An arginine jutting from a helix, met by two binder aspartates in the starting model, was the most distinctive residue of the site. The target was a helix-turn-helix domain-containing protein from Nocardia, possibly just one domain of it, and the binder was a 122-residue nanobody. All structures and outcomes described here were computed predictions, and none was measured in a laboratory.

Target sequence: MERRARLRSRTALRDVMQARQMSVRTLAHRAGCGKSMIGLLRSGARTSCSADLAVRITTALSMPADDVFILDPEGAEALTRR

Starting nanobody: QVQLQESGGGLVQAGGSLRLSCAASGNIYSIDEMGWYRQAPGKERELVAGIFDDGSTFYADSVKGRFTISRDNAKNTVYLQMNSLKPEDTAVYYCAVDASTGRNPGRYYHYWGQGTQVTVSS

The two are predicted to dock like this:
Amino acid sequence: MERRARLRSRTALRDVMQARQMSVRTLAHRAGCGKSMIGLLRSGARTSCSADLAVRITTALSMPADDVFILDPEGAEALTRR
Amino acid sequence: QVQLQESGGGLVQAGGSLRLSCAASGNIYSIDEMGWYRQAPGKERELVAGIFDDGSTFYADSVKGRFTISRDNAKNTVYLQMNSLKPEDTAVYYCAVDASTGRNPGRYYHYWGQGTQVTVSS
């Protein structure tokens, strides 16, 4: 399983994109992902994505990933419980 | 500044259909994304559907297969065809666009309309 990330709030990506006057098209291009995914995350219709995508998005916005997303702990998917 | 004008809302019975329209006007240089959102009483505003200038679309899971978004780029107008309506679709529907103006053509803002009421009776 890939590591996951969640938006800190439903409006977190929208607020940053508004502050930077960043379009969905430009962010999708810079992050190397589909426009539909950025549109869904900005709107809050999706609140989760891969940690890798979260890092690419926040890098494109010149933001630390933790300012926009909550990242799942590393290695959580591999643990076996009794 | 960009202004959005919604129309087409109203009262309809469950299973029925409505078509919403939204025209964008003002000092528009470019429109990238156009979309529809909705807000029911006591709930947060949520995405319904979005469409880009190249025609690609995305939908909230709750409306896939029932609603269709489209746009007419020559008129700067976005439409929402709503079929198989349910009481749960009752909300104020808002148009929204990502647009740039002639003064700052590379910088985009997300503009909102005033909203139109859709009421679906059982």

Residues were numbered sequentially along each chain, not by an antibody scheme. In the starting model, the binder's Asp32 and Asp53 formed salt bridges with that arginine, Arg25, while Glu33 and Asp98 paired with the target's Arg42. Of the three binding loops, CDR2 lay against the target's Val24 and the helical stretch from Lys35 to Leu40, and CDR3 reached its Gln21. Each step made substitutions in the nanobody and was compared with the reference, the best design up to that point.

The first step put leucine in place of Tyr109 and glutamine in place of His110, both in CDR3, and predicted affinity rose. Leucine kept tyrosine's contact with the target's Gln21, although the hydrogen bonds to it from positions 109 and 107 disappeared. Histidine had grazed the target's Gln18 and Arg42, and glutamine grazed only Arg42. These contacts did not explain the gain, and neither substitution could be credited alone. Both entered the reference.

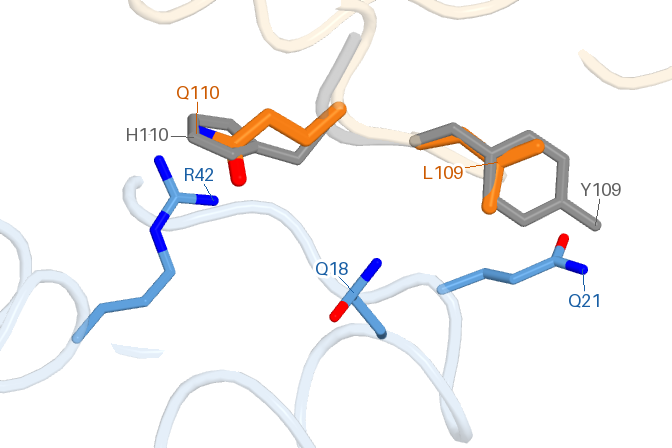
Leucine in place of Tyr109 and glutamine in place of His110 near the target's Gln18, Gln21 and Arg42, with old side chains gray, new ones orange and target residues blue. Only one of the repeated predictions is pictured each time, with dashes for its possible hydrogen bonds; some don't hold up in repeat predictions, and the text doesn't count them.

Isoleucine in place of Leu109 left predicted affinity about the same. The isomer made only slight contact with the target's Gln21, where leucine had rested against it, suggesting some latitude in nonpolar shape here. Leucine stayed.

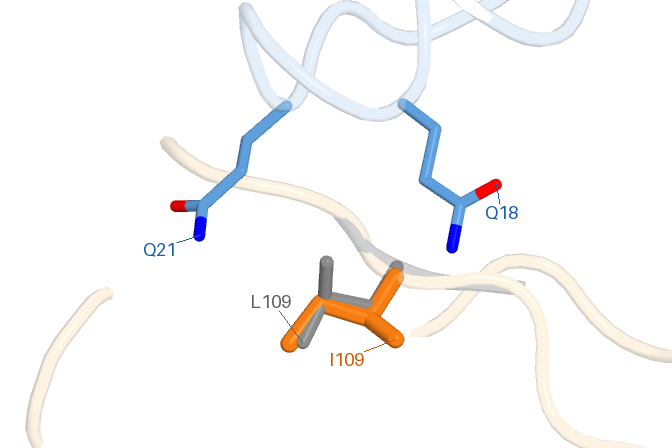
Isoleucine in place of Leu109, beside the target's Gln18 and Gln21.

With proline in place of Arg107 and arginine in place of Tyr108, in CDR3, the design ranked lower. In the reference, Arg107 lay against the target's Gln21, while Tyr108 made a backbone hydrogen bond with Gln21, contacted Ser23 and hydrogen-bonded to Arg25. The variant could not be placed reliably on the target. Proline may have distorted the loop, or the new arginine may have been repelled by Arg25.

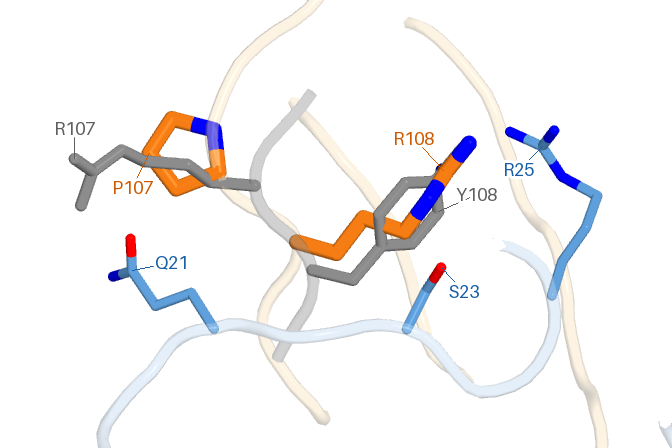
Proline in place of Arg107 and arginine in place of Tyr108, with the target's Gln21, Ser23 and Arg25.

Glutamine in place of Ser30, in CDR1, made no appreciable difference to predicted affinity. Serine had no consistent contact with the target, and the longer glutamine merely brushed its Arg25, as would fit a peripheral position. The reference kept serine.

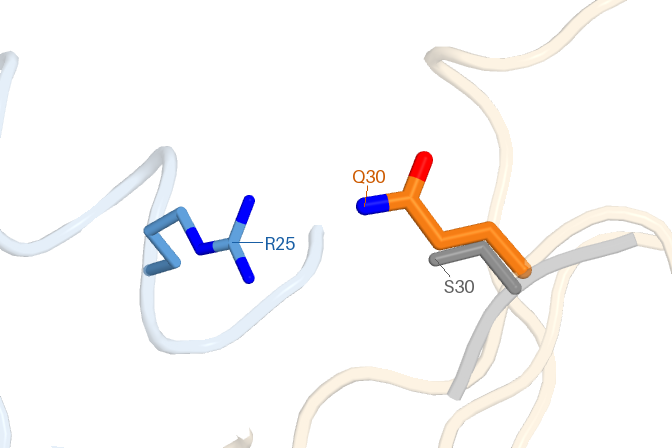
Glutamine in place of Ser30, near the target's Arg25.

Predicted affinity fell sharply with arginine in place of Ser56 in CDR2. The small serine had sat just within reach of the target's Lys35, and the variant had no dependable binding orientation. A long, positive side chain was probably a poor neighbor for that lysine.

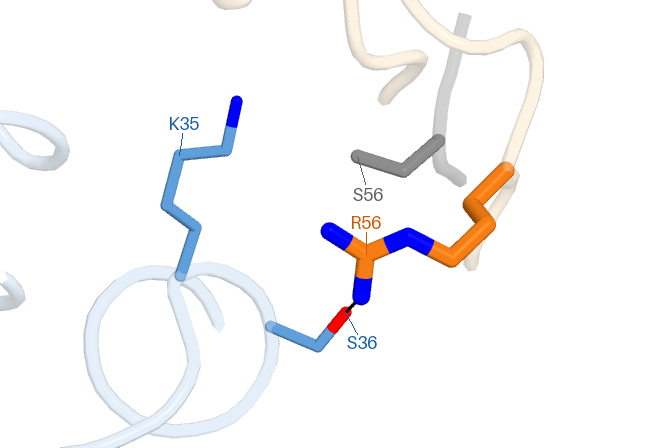
Arginine in place of Ser56, with the target's Lys35 and Ser36.

Tryptophan in place of Phe58, also in CDR2, was expected to reduce affinity greatly. Phenylalanine had covered the target's Ser36, Gly39 and Leu40, where glycine's lack of a side chain lets a binder come close to the helix. With tryptophan the complex was poorly defined, perhaps because the double ring was too large for this patch.

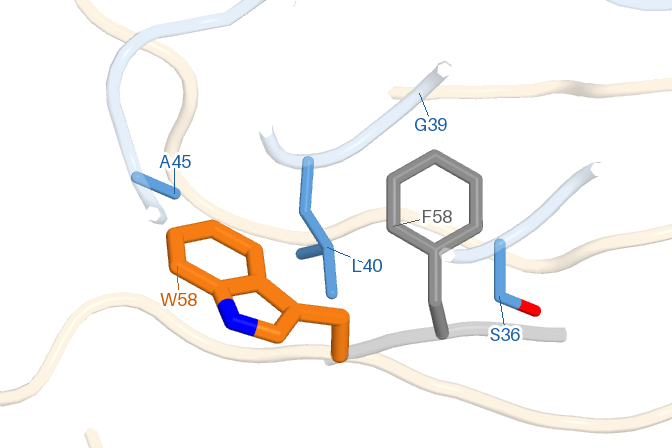
Tryptophan in place of Phe58, with the target's Ser36, Gly39, Leu40 and Ala45.

The next step combined leucine in place of Phe52, in CDR2, with tyrosine in place of Leu109, and it ranked far lower. Phe52 had lain against the target's Val24 and Lys35, and Leu109 against Gln21, but the variant gave no trustworthy model. Because the starting design had docked with Tyr109, the loss of the Phe52 ring was the likelier cause, though it was not isolated.

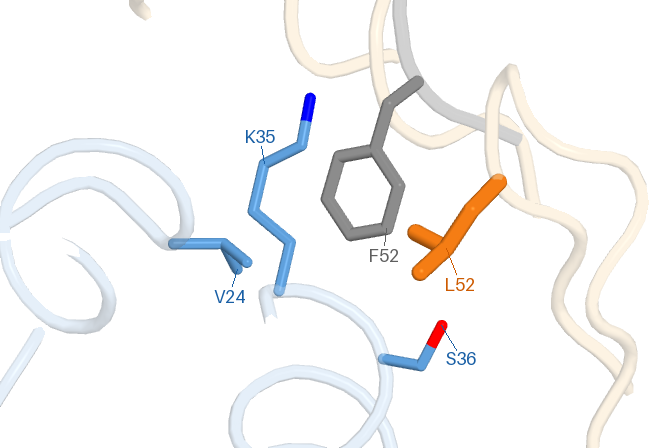
Leucine in place of Phe52, with the target's Val24, Lys35 and Ser36.

Tryptophan in place of Phe52 produced a large fall in predicted affinity. No reliable arrangement replaced phenylalanine's contacts with the target's Val24 and Lys35. Aromatic character alone was apparently not enough, and the bigger ring may have crowded these neighbors.

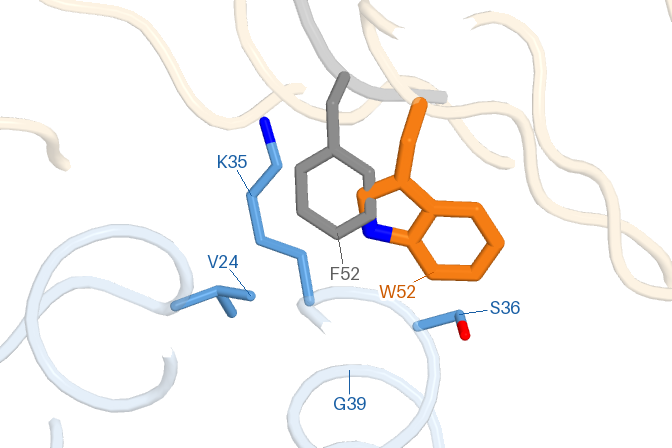
Tryptophan in place of Phe52, with the target's Val24, Lys35, Ser36 and Gly39.

Arginine in place of Phe52 likewise ranked far lower, and the nanobody's placement became uncertain. The substitution would have brought positive charge beside the target's Lys35 and removed a nonpolar partner from Val24, both plausibly unfavorable.

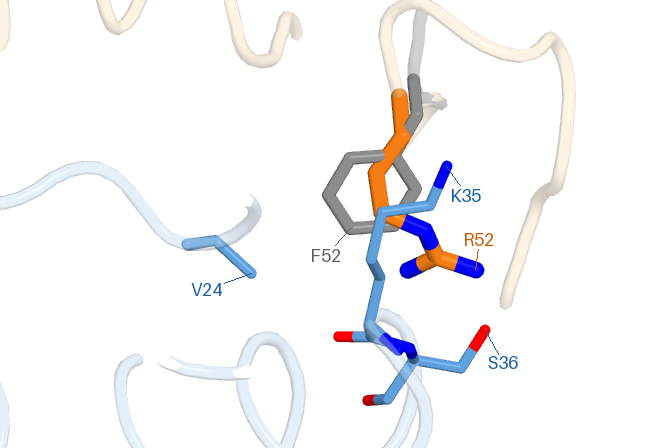
Arginine in place of Phe52, laid onto the earlier design's pose, with the target's Val24, Lys35 and Ser36.

With alanine in place of Phe52, predicted affinity again fell steeply and no convincing complex emerged. A methyl group could hardly span the target's Val24 and Lys35. Since smaller, larger and charged replacements all fared poorly, the position seemed to need phenylalanine's particular size and flat, nonpolar face.

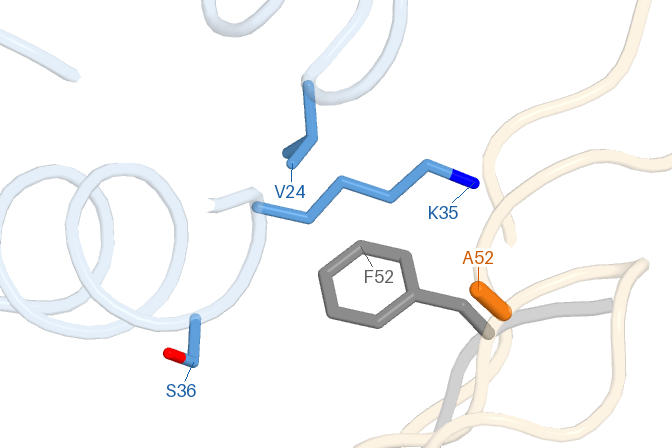
Alanine in place of Phe52, with the target's Val24, Lys35 and Ser36.

Isoleucine in place of Phe58 was expected to enhance affinity. It touched the same target residues, Ser36, Gly39 and Leu40. Elsewhere, the binder's Asp32 gained a hydrogen bond to the backbone of the target's Val24, and Asp53 gained a salt bridge with Lys35. The more compact side chain may have let the nanobody settle better against the helix, consistent with the tryptophan result at this position. This design became the reference.

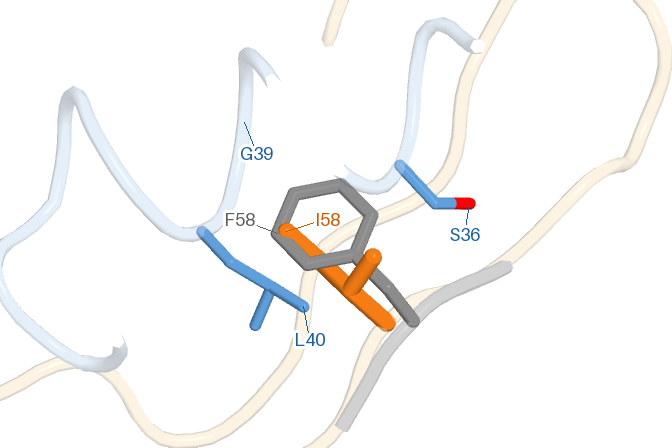
Isoleucine in place of Phe58, with the target's Ser36, Gly39 and Leu40.

Aspartate in place of Leu109 ranked far lower. Leucine's contact with the target's Gln21 gave way to a model too uncertain to interpret. Tyrosine, leucine and isoleucine had all been accommodated here, so a short, charged side chain may have lacked the nonpolar surface this position needed, despite the basic character of the site overall.

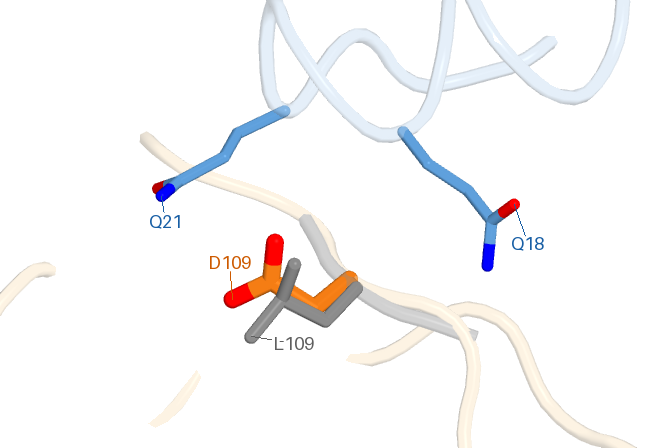
Aspartate in place of Leu109, laid onto the earlier design's pose, with the target's Gln18 and Gln21.

Predicted affinity rose with glutamate in place of Asp98 in CDR3. Glutamate kept the salt bridge with the target's Arg42 and, being one carbon longer, also contacted Ser23 and Val24 and hydrogen-bonded to the Val24 backbone. The binder's Asp32 gave up its hydrogen bonds to the Val24 and Arg25 backbone but now lay against Lys35 and formed a salt bridge with it. In the framework, Tyr37 gained a hydrogen bond to the target's Arg42, and Leu47 lost contact with Ala45. The added reach probably helped by letting one acid engage two parts of the site. Glu98 was carried forward.

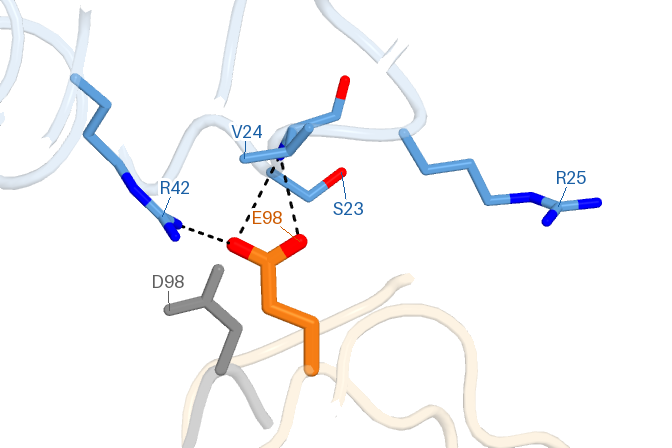
Glutamate in place of Asp98, with the target's Ser23, Val24, Arg25 and Arg42.

Glycine in place of Arg107, together with phenylalanine in place of Tyr108, was expected to reduce affinity substantially. In the current reference, Arg107 hydrogen-bonded to the target's Gln21 and Tyr108 leaned on Arg25. Neither replacement held a lasting contact, and the binder's Asp32 no longer rested against Arg25. Glycine may have loosened CDR3, but the two effects could not be separated.

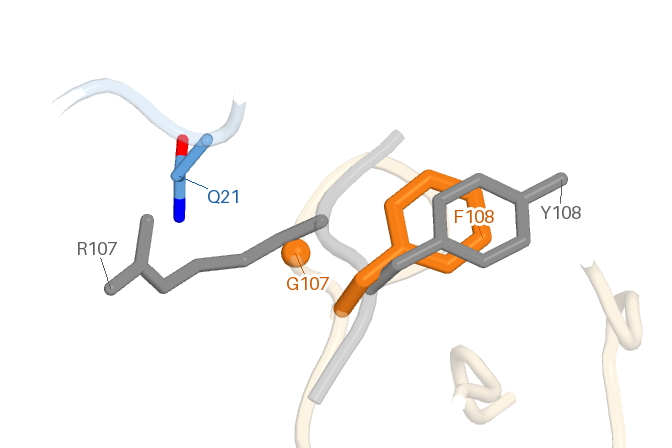
Glycine in place of Arg107 and phenylalanine in place of Tyr108, with the old binder laid onto the new pose near the target's Gln21.

Phenylalanine in place of Tyr108, made alone, also ranked far lower. The ring still lay against the target's Arg25, so the contacts did not account for the drop. The only chemical difference was tyrosine's hydroxyl, which therefore appeared to matter.

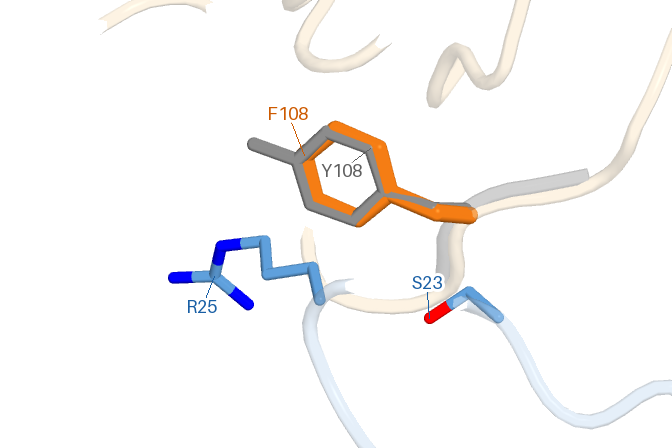
Phenylalanine in place of Tyr108, with the target's Ser23 and Arg25.

Tryptophan in place of Arg107 brought a steep fall in predicted affinity. It pressed against the target's Gln21 without making arginine's hydrogen bond. A flexible, polar side chain may have suited this glutamine better than a bulky ring.

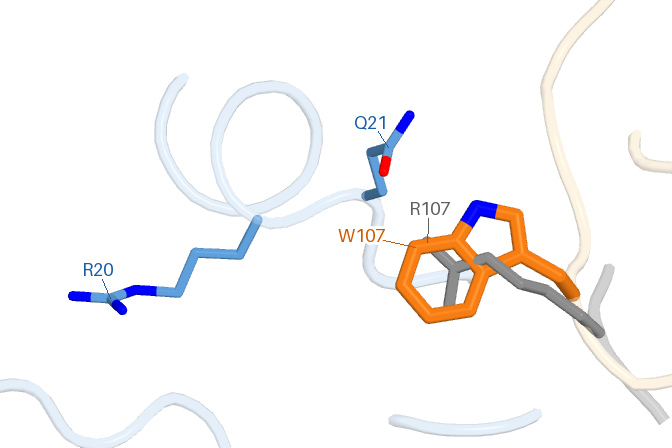
Tryptophan in place of Arg107, with the target's Arg20 and Gln21.

With proline in place of Ile58, the design ranked far lower and lacked a well-defined binding mode. Proline probably could not cover the target's Ser36, Gly39 and Leu40 as isoleucine had, and its ring may have strained the CDR2 backbone.

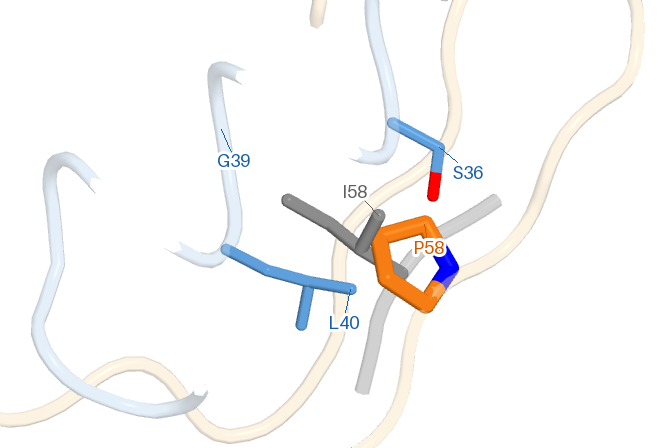
Proline in place of Ile58, with the target's Ser36, Gly39 and Leu40.

Asparagine in place of Asp32, in CDR1, and phenylalanine in place of Tyr59, in CDR2, were together expected to reduce affinity markedly. Aspartate had formed salt bridges with the target's Arg25 and Lys35, whereas neutral asparagine only contacted and hydrogen-bonded to Arg25. Either ring at position 59 just grazed the target's Leu40. The binder's Tyr108 lost its contact with Arg25, while Leu47 reached Ala45 and Asp54 paired with Lys35. The missing charge was the more plausible cause, although it was not tested alone.

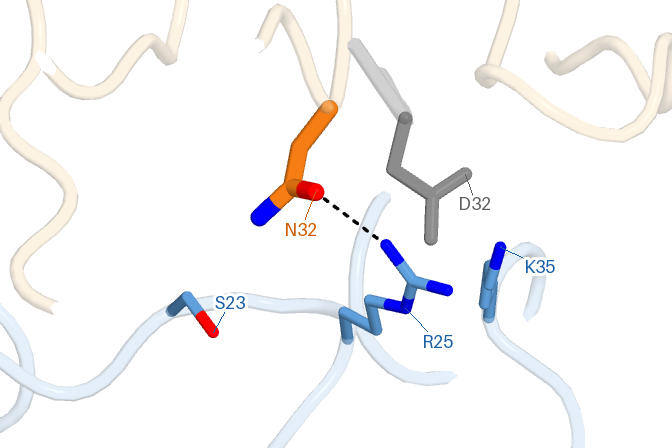
Asparagine in place of Asp32, with the target's Ser23, Arg25 and Lys35.

Predicted affinity fell heavily with glutamate in place of Ile58 and glutamine in place of Leu109. Both put polar groups where nonpolar side chains had met the target, at Ser36, Gly39 and Leu40 and at Gln21 respectively, and the variant could not be docked with confidence. Either substitution might have been responsible.

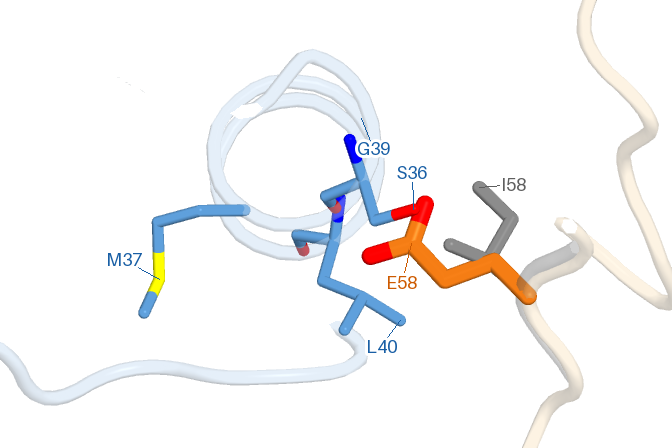
Glutamate in place of Ile58, laid onto the earlier design's pose, with the target's Ser36, Met37, Gly39 and Leu40.

The best design overall was the reference established by glutamate in place of Asp98, which also carried Ile58, Leu109 and Gln110. It ranked far higher than the starting nanobody, and its interface was predicted with moderate confidence.

Final nanobody: QVQLQESGGGLVQAGGSLRLSCAASGNIYSIDEMGWYRQAPGKERELVAGIFDDGSTIYADSVKGRFTISRDNAKNTVYLQMNSLKPEDTAVYYCAVEASTGRNPGRYLQYWGQGTQVTVSS

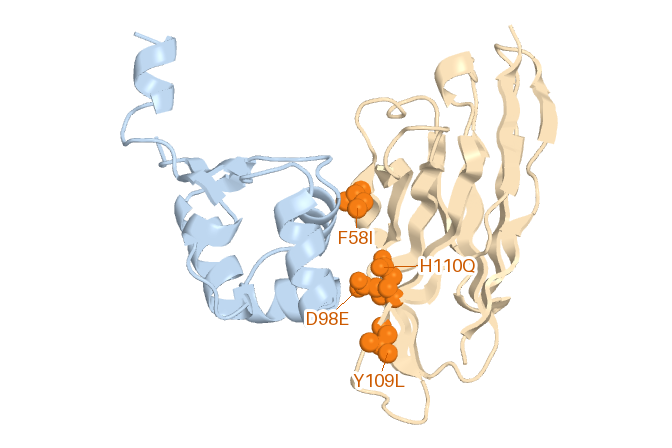
The whole final complex, with the target pale blue, the binder pale orange and the side chains that differ from the start shown as orange spheres.

Taken together, the predictions favored a binder that met the target's basic residues with well-placed acids: Asp32 and Asp53 for Arg25 and Lys35, and Glu33 and Glu98 for Arg42, with glutamate at 98 long enough to reach the Val24 backbone too. They favored closely fitted nonpolar side chains in CDR2, namely phenylalanine at 52 against the target's Val24 and Lys35, and isoleucine at 58 over Ser36, Gly39 and Leu40. In CDR3 they favored tyrosine at 108 beside the target's Arg25, with a hydrogen-bonding arginine at 107 and leucine or isoleucine at 109 facing Gln21. They disfavored arginine at 52 or 56 near the target's lysine, tryptophan at 52, 58 or 107, a small side chain at 52, proline at 58, aspartate at 109 and removal of the Tyr108 hydroxyl. On evidence from paired substitutions only, they also argued against neutralizing Asp32 or putting a charge at 58.